# An antibody Fv against a cysteine-rich CPCC protein, swap by swap

We began with an antibody Fv set against a cysteine-rich CPCC domain-containing protein from Bacillota. Every structure and outcome here was predicted by computer, and none was tested in the laboratory.

The starting design: VH: EVQLVESGGGLVQPGGSLRLSCAASGFTVSDDRMNWVRQAPGKGLEWVGEIDAEARFGTTHYAESVKGRFTISRDDSKNSLYLQMNSLKTEDTAVYYCARAGRNYDSDSYYPNRESPWGQGTTVTVSS VL: DIVMTQTPLSLSVTPGQPASISCKSSQSFGRRSRKRFINWVLQKPGQSPQRLIYEASNLDSGVPDRFSGSGSGTDFTLKISRVEAEDVGVYYCMQDLHLWTFGQGTKLEIK

The target: MENICPVCNYNKLFEPPYDSDGYGSDEICPCCGFQFGCDDYPDKMESQRRWREEWIKKGCIWFSKGRPAPYQWNAKEQLNKKND

The two are predicted to dock like this:
């Protein structure tokens, strides 16, 4: 399981967003602010899609004050990145 | 000093509507997750709903018992939180509190002893 | 929904004696030993609720050190080492991980 946010593609989460049973990690993505296991109601994929749309609409603002954005972070590059 | 003051309670008939207000001072209401909690006479605390910080898009969630009837909103120019209650039932009779989440929603989910105030409450009575 | 179950629901204590309140959750909060979601709230007679303990074990500002909180996983405990008259009221455990839920409350009275 990968430490990648399915909403914004940020790839340095502390833990996988969901375990093998689909239970959310409770981590809040430092990039987009989505909380795994909390904000995915009522439909996980639809909730993630709507969060992504709103985040993009608001200008892809880096969410966390305590976990600052990586040096030269670029939201468009992150969103277009293939995660191998 | 961080304060919350509820108002707008009163007597209303079943099927009626009422709007509660929560005025905040000492912090910016749009920076935090805010909650409504109620307490029926002689009963325990029951969560009613939340509105999240603007950084999390002001997302709202509601208890199943009020979903579709109650709406939480925020007016940032007045630093205030609202609870619109429609289609009221006798079981909605309670003291209603607003409360700021004591938990930091930042990615490390760490709270260094932040104030977590509750308001004084406002009473709603739903009776024929 | 995460259900919080308190025991006992009522407690009558002689001043100076200890008191202990148990709170059990329907889901574990200790997946990575993160207790950050458990709070204890006191409602004194005629007053609004007030937080006493956050993150299971941290005393809020102004709370006497005769109060302590502990626990992990599904089992959490509030202890008062020496009960005083000002401690009367209803104690609620609550979780704030997945929308708030409260225990039923434990009424503490002086005997």
């Amino acid at each position: 399981m990968e430490n990648i946010c399915p909403v914004c593609n940020y790839n340095k989460l502390f833990e996988p967003p969901y375990d093998s049973d689909g239970y959310g990690s409770d981590e809040i993505c430092p990039c987009c602010g989505f909380q795994f296991g909390c904000d995915d109601y009522p439909d996980k994929m639809e909730s993630q899609r709507r969060w992504r749309e709103e985040w993009i609409k608001k200008g892809c603002i880096w969410f966390s004050k305590g976990r600052p954005a990586p040096y030269q972070w670029n939201a468009k590059e992150q969103l277009n990145k293939k995660n191998d | 000093e961080v304060q919350l003051v509820e108002s707008g309670g009163g007597l209303v008939q079943p099927g009626g509507s009422l709007r509660l207000s929560c005025a905040a001072s000492g912090f910016t209401v749009s920076d935090d997750r805010m909650n409504w909690v109620r307490q029926a006479p002689g009963k325990g605390l029951e969560w009613v709903g939340e509105i999240d910080a603007e950084a999390r898009f002001g997302t709202t969630h509601y208890a199943e018992s009020v979903k579709g009837r109650f709406t939480i909103s925020r007016d940032d120019s007045k630093n205030s939180l609202y609870l619109q209650m429609n289609s009221l039932k006798t079981e909605d009779t309670a003291v209603y509190y607003c409360a700021r989440a004591g938990r930091n929603y930042d990615s490390d989910s760490y709270y260094p002893n932040r104030e977590s105030p509750w308001g004084q409450g406002t009473t709603v009575t739903v009776s024929s | 929904d995460i259900v919080m179950t308190q025991t006992p629901l009522s407690l009558s204590v002689t001043p100076g004696q200890p008191a202990s309140i148990s709170c059990k959750s329907s889901q574990s909060f200790g997946r990575r030993s993160r207790k950050r979601f458990i709070n204890w709230v006191l409602q004194k007679p005629g007053q609004s609720p007030q937080r006493l303990i956050y993150e299971a074990s941290n005393l809020d500002s102004g709370v006497p050190d005769r109060f302590s909180g502990s626990g992990s996983g599904t089992d959490f405990t509030l202890k008062i080492s020496r009960v005083e008259a000002e401690d009367v009221g209803v104690y609620y455990c609550m979780q704030d991980l997945h929308l708030w839920t409260f225990g039923q409350g434990t009424k503490l009275e002086i005997k």

I'll mark the antibody's heavy and light chains HC and LC, numbering each sequentially; residues without either label belong to the target.

In CDR-H2, HC R56 formed a salt bridge with D39, while HC F57 lay against W51, E54, W55 and K58 on a target helix. CDR-H3 met the loop from F63 to G66. Across the interface, LC R31 and LC R32 in CDR-L1 paired with E15, and LC F37 and LC L97 rested on D26. Each mutant was compared with the best design so far, which I'll call the reference.

## 1. HC D106Y + HC S107D

This pair of CDR-H3 swaps ranked about level with the start, which remained the reference. HC D106 had hydrogen-bonded to S64 and the G66 backbone. Its replacement leaned on K65, and HC D107 took over both bonds, so moving the carboxylate along one position probably preserved its role.

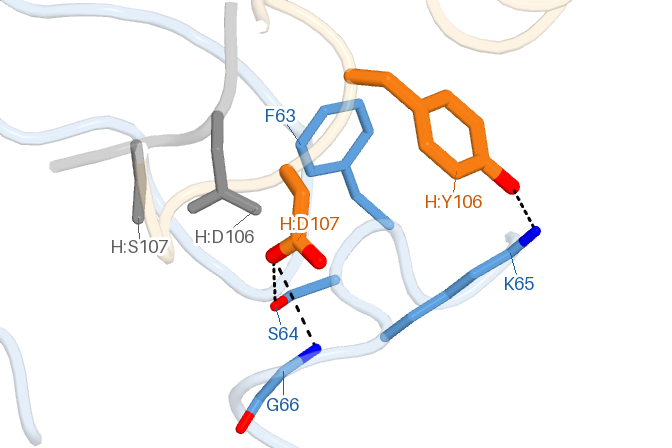
HC D106Y + HC S107D beside target F63 to G66, with old side chains gray, new ones orange and target residues blue. Dashes in these pictures mark polar contacts in a single prediction; the text goes by what most predictions agree on, which may be fewer bonds.

## 2. LC F37Y

LC F37Y ranked higher and became the reference. In CDR-L1, phenylalanine had simply rested against D26, whereas tyrosine hydrogen-bonded to it. A hydroxyl suits a carboxylate, which may explain the gain. But the pose also shifted, and HC R33 picked up a salt bridge with D39.

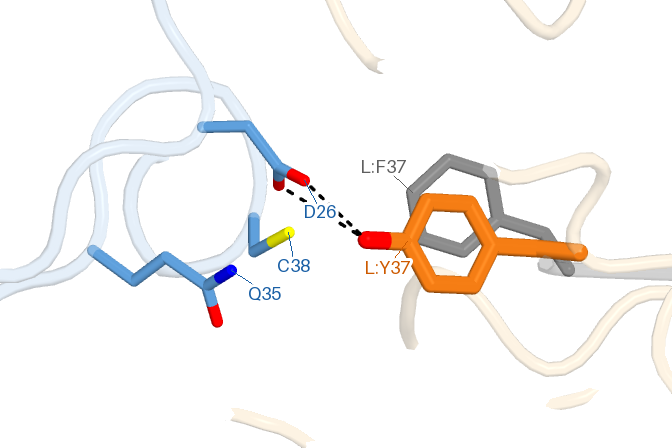
LC F37Y with target D26, Q35 and C38.

## 3. HC N104G

With HC N104G, the ranking hardly moved, and the swap was dropped. Neither asparagine nor glycine made lasting contact from this CDR-H3 position.

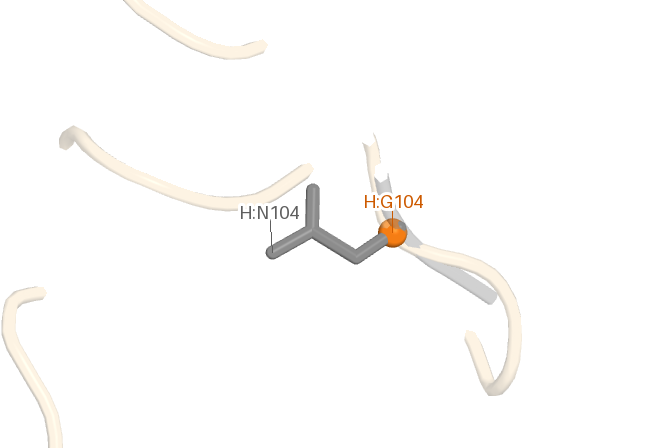
HC N104G, with no target residue near enough to draw.

## 4. HC Y111N

HC Y111N ranked about the same, leaving the reference in place. This CDR-H3 site had no steady partner before or after, so the ring apparently offered the interface little.

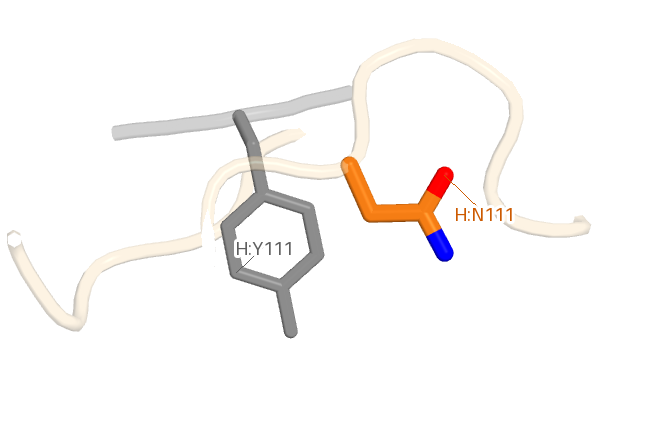
HC Y111N, with no target residue within drawing range.

## 5. HC R56I + LC R31D

The double mutant ranked lower. Isoleucine at HC 56 touched W51 and F63 but gave up the D39 salt bridge and a hydrogen bond to the G33 backbone. LC R31, by now paired with D19 and D21, became an aspartate that only grazed Y23. Both swaps removed positive charge from an acidic surface, and either could have been responsible.

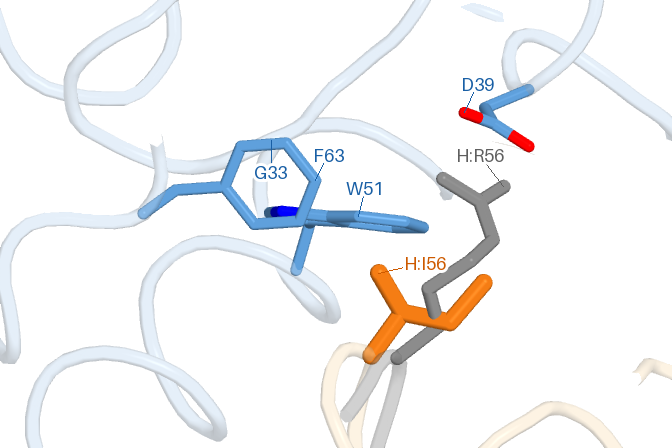
HC R56I among target G33, D39, W51 and F63.

## 6. HC R56W

HC R56W ranked far lower. No reliable pose emerged, so I can't tell you where the tryptophan sat. Arginine had engaged G33, D39 and W51 together, a job that a bulky, neutral ring presumably could not do.

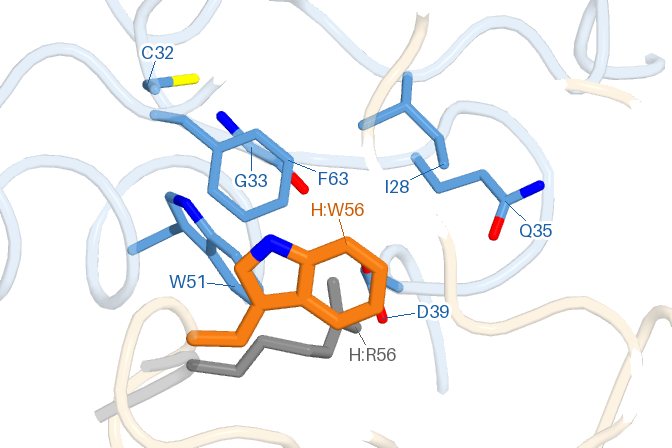
HC R56W with target residues including G33, D39 and W51.

## 7. HC R56Y + HC Y105N

Together, these swaps ranked far below the reference, and the pose was too uncertain to interpret. HC Y105 in CDR-H3 had merely brushed I28 and Q35. That made the lost arginine the likelier cause, although this mutant did not separate the two.

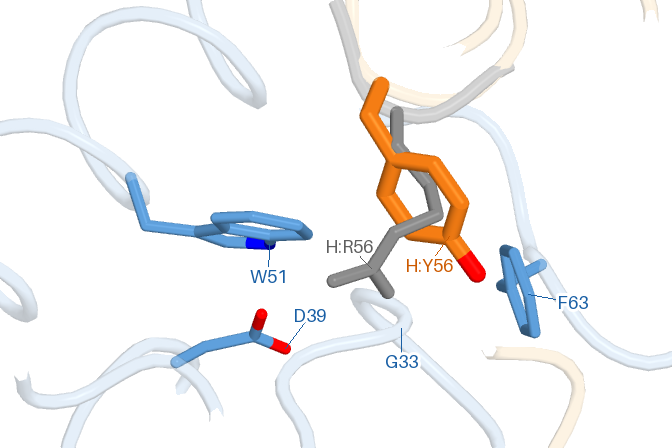
HC R56Y near target G33, D39, W51 and F63.

## 8. LC R32Y

The LC R32Y mutant ranked higher and was carried forward. Arginine had paired with E15 and bonded to the backbones of P16 and Y23. Tyrosine instead lay against Y41 and hydrogen-bonded to the P42 backbone. As the pose shifted, LC R34 took over the D19 salt bridge from LC R31, and LC S33 met G37. The benefit may therefore have come from reseating CDR-L1 as a whole.

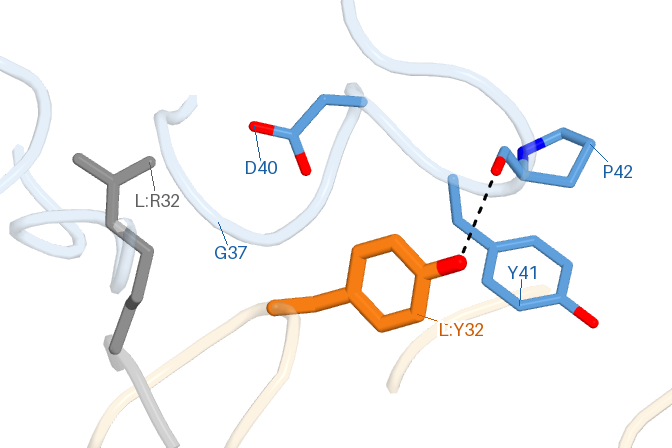
LC R32Y alongside target G37, D40, Y41 and P42.

## 9. HC F57E

HC F57E sent the design far lower in the ranking. Phenylalanine had covered W51, E54, W55 and K58; glutamate kept only K58. The likely cost was leaving two tryptophans without their nonpolar partner while bringing an acid near E54.

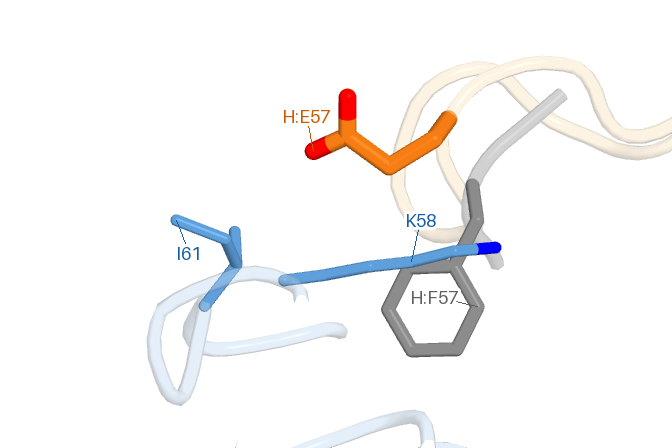
HC F57E next to target K58 and I61.

## 10. LC G30L

LC G30L ranked roughly even and was not kept. Glycine in CDR-L1 had skimmed Y23, and leucine bonded to it through its own backbone. LC R34 also gained a salt bridge with D21. Notice that added contacts did not guarantee a higher rank.

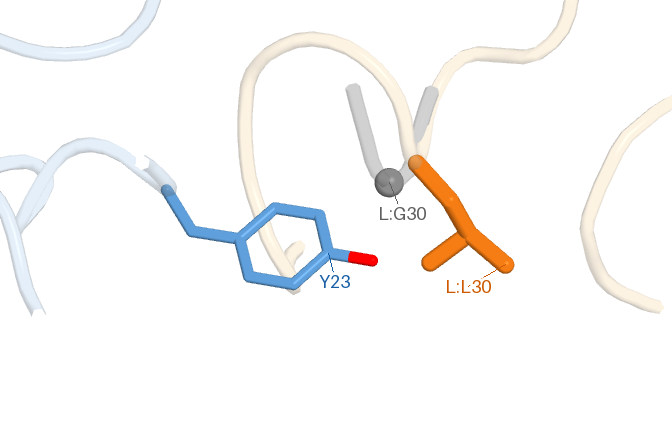
LC G30L beside target Y23.

## 11. HC Y111N + LC G30V

This combination ranked higher, and both swaps entered the reference. Neither new residue held steady contact, and of the old pair only the glycine had even grazed the target. Elsewhere, LC R34 gained the D21 salt bridge and LC Y37 settled against D26.

Valine may have restrained CDR-L1, since HC Y111N alone had changed little on an earlier reference. But valine was never tested alone, and the same bridge had appeared with leucine without benefit. The contacts did not fully explain this result.

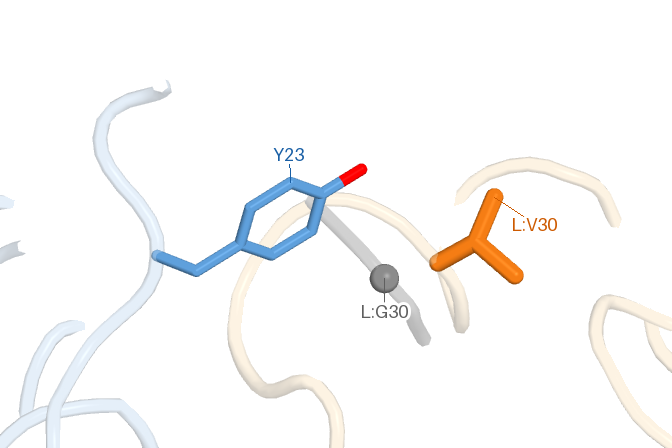
LC G30V with target Y23.

## 12. HC D31W

The rank was essentially unchanged by HC D31W, so the reference stood. Aspartate in CDR-H1 had formed a salt bridge with K65, while tryptophan found no regular partner. That bridge seemed dispensable, as exposed ion pairs often are.

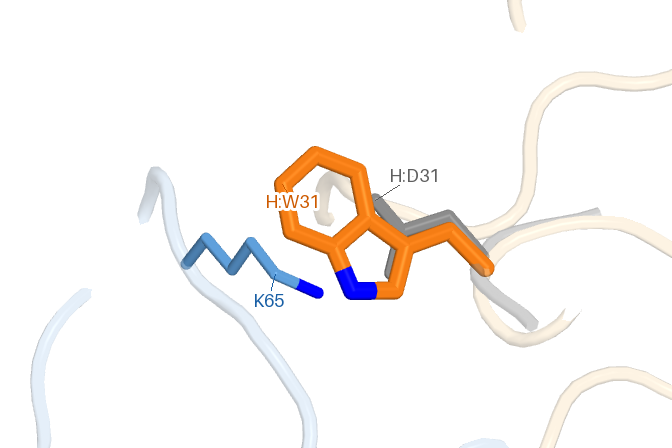
HC D31W near target K65.

## 13. HC R33K + LC Y32R

These two swaps ranked on a par with the reference and were set aside. In CDR-H1, HC R33 had only faint contact with D39 by then, and lysine made none that lasted. The restored LC R32 left the Y41 patch and returned to E15 and P16, while LC R34 lost both salt bridges. Perhaps CDR-L1 had two workable arrangements, but the contacts did not reveal why undoing an earlier gain cost so little here.

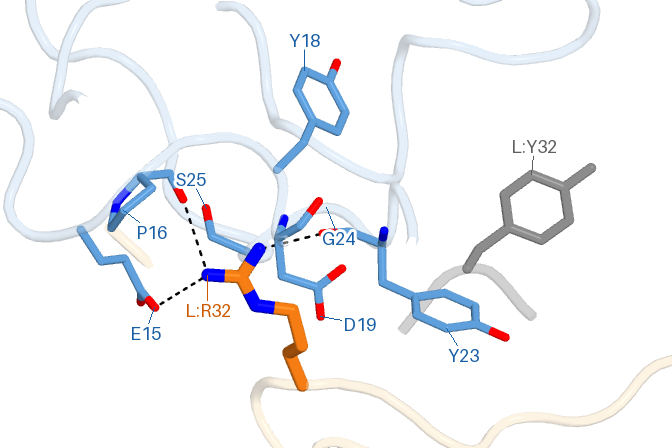
LC Y32R with target residues including E15, P16, D19 and S25.

## 14. HC D106Y + LC Y37M

This mutant ranked far lower. HC D106 had been only loosely touching F63 and K65; tyrosine packed against both and bonded through its backbone to S64. Methionine at LC 37 stayed against D26 but lost the hydrogen bond and the C38 contact. Given mutant 2, I suspect that loss. Still, neither swap was isolated, and HC D106Y lacked the neighboring aspartate it had in mutant 1.

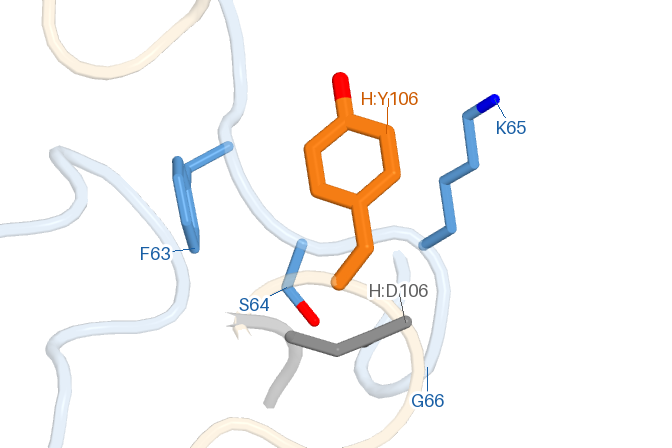
HC D106Y against target F63, S64, K65 and G66.

## 15. LC R34V

On its own, LC R34V ranked far lower. This CDR-L1 arginine had bridged D19 and D21 and rested on Y23, and valine held on to none of them. The pose shifted too, and LC Y32 lost a backbone bond to G24. The long, positive side chain had probably anchored the loop.

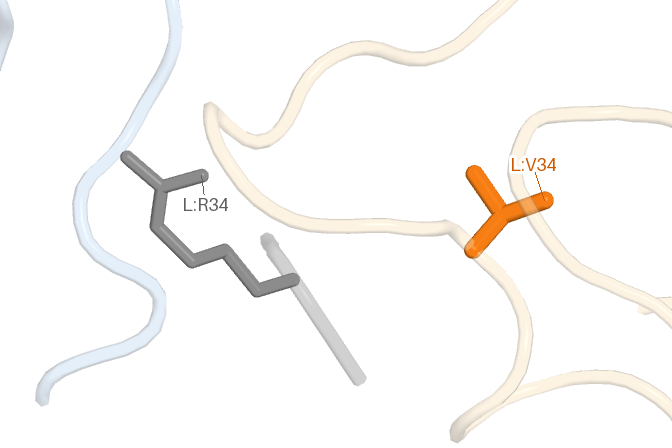
LC R34V, with no target residue close enough to show.

## 16. LC K35H

LC K35H ranked lower. Both residues touched D26 from CDR-L1, but with histidine, LC Y32 and LC S33 lost G37, and LC R34 lost D21. A shorter, mostly neutral ring may have unsettled its neighbors on this acidic surface.

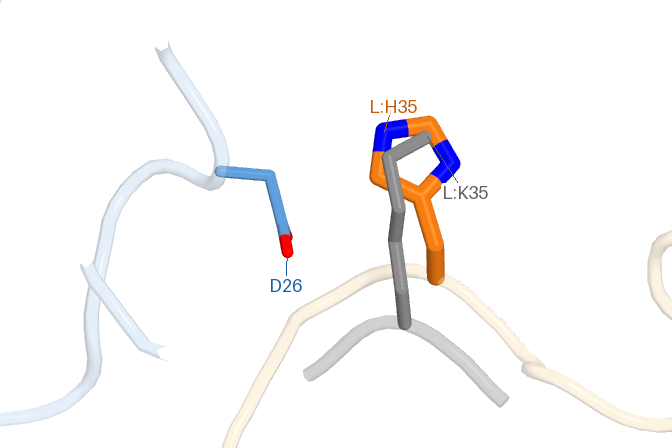
LC K35H beside target D26.

## The final design and what the predictions favored

The best design overall was mutant 11, carrying HC Y111N + LC G30V + LC R32Y + LC F37Y. It ranked far higher than the start, and its interface was predicted with confidence.

Its sequence: VH: EVQLVESGGGLVQPGGSLRLSCAASGFTVSDDRMNWVRQAPGKGLEWVGEIDAEARFGTTHYAESVKGRFTISRDDSKNSLYLQMNSLKTEDTAVYYCARAGRNYDSDSYNPNRESPWGQGTTVTVSS VL: DIVMTQTPLSLSVTPGQPASISCKSSQSFVRYSRKRYINWVLQKPGQSPQRLIYEASNLDSGVPDRFSGSGSGTDFTLKISRVEAEDVGVYYCMQDLHLWTFGQGTKLEIK

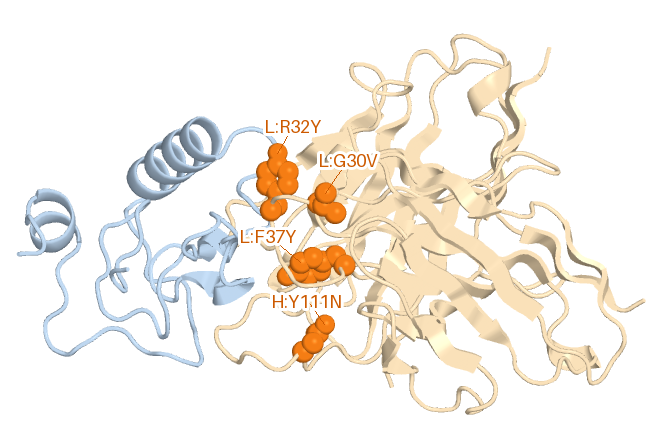
The final complex, with the target pale blue, the binder pale orange and side chains that differ from the start as orange spheres.

So what did this target want? On the heavy chain, the predictions favored arginine at HC 56, reaching D39 and the G33 backbone, and an aromatic ring at HC 57 against W51 and W55. On the light chain, they favored arginine at LC 34 for D19 and D21, lysine over histidine at LC 35, and tyrosine at LC 37 to hydrogen-bond with D26. Tyrosine at LC 32 suited Y41 and P42, although arginine did about as well in one combination.

HC 31, HC 104 and HC 111 tolerated the swaps tried. For predicted binding, the things to avoid were removing the arginines that anchored the binder to D19, D21 and D39, putting an acid against the tryptophan patch, and giving up the hydroxyl that met D26.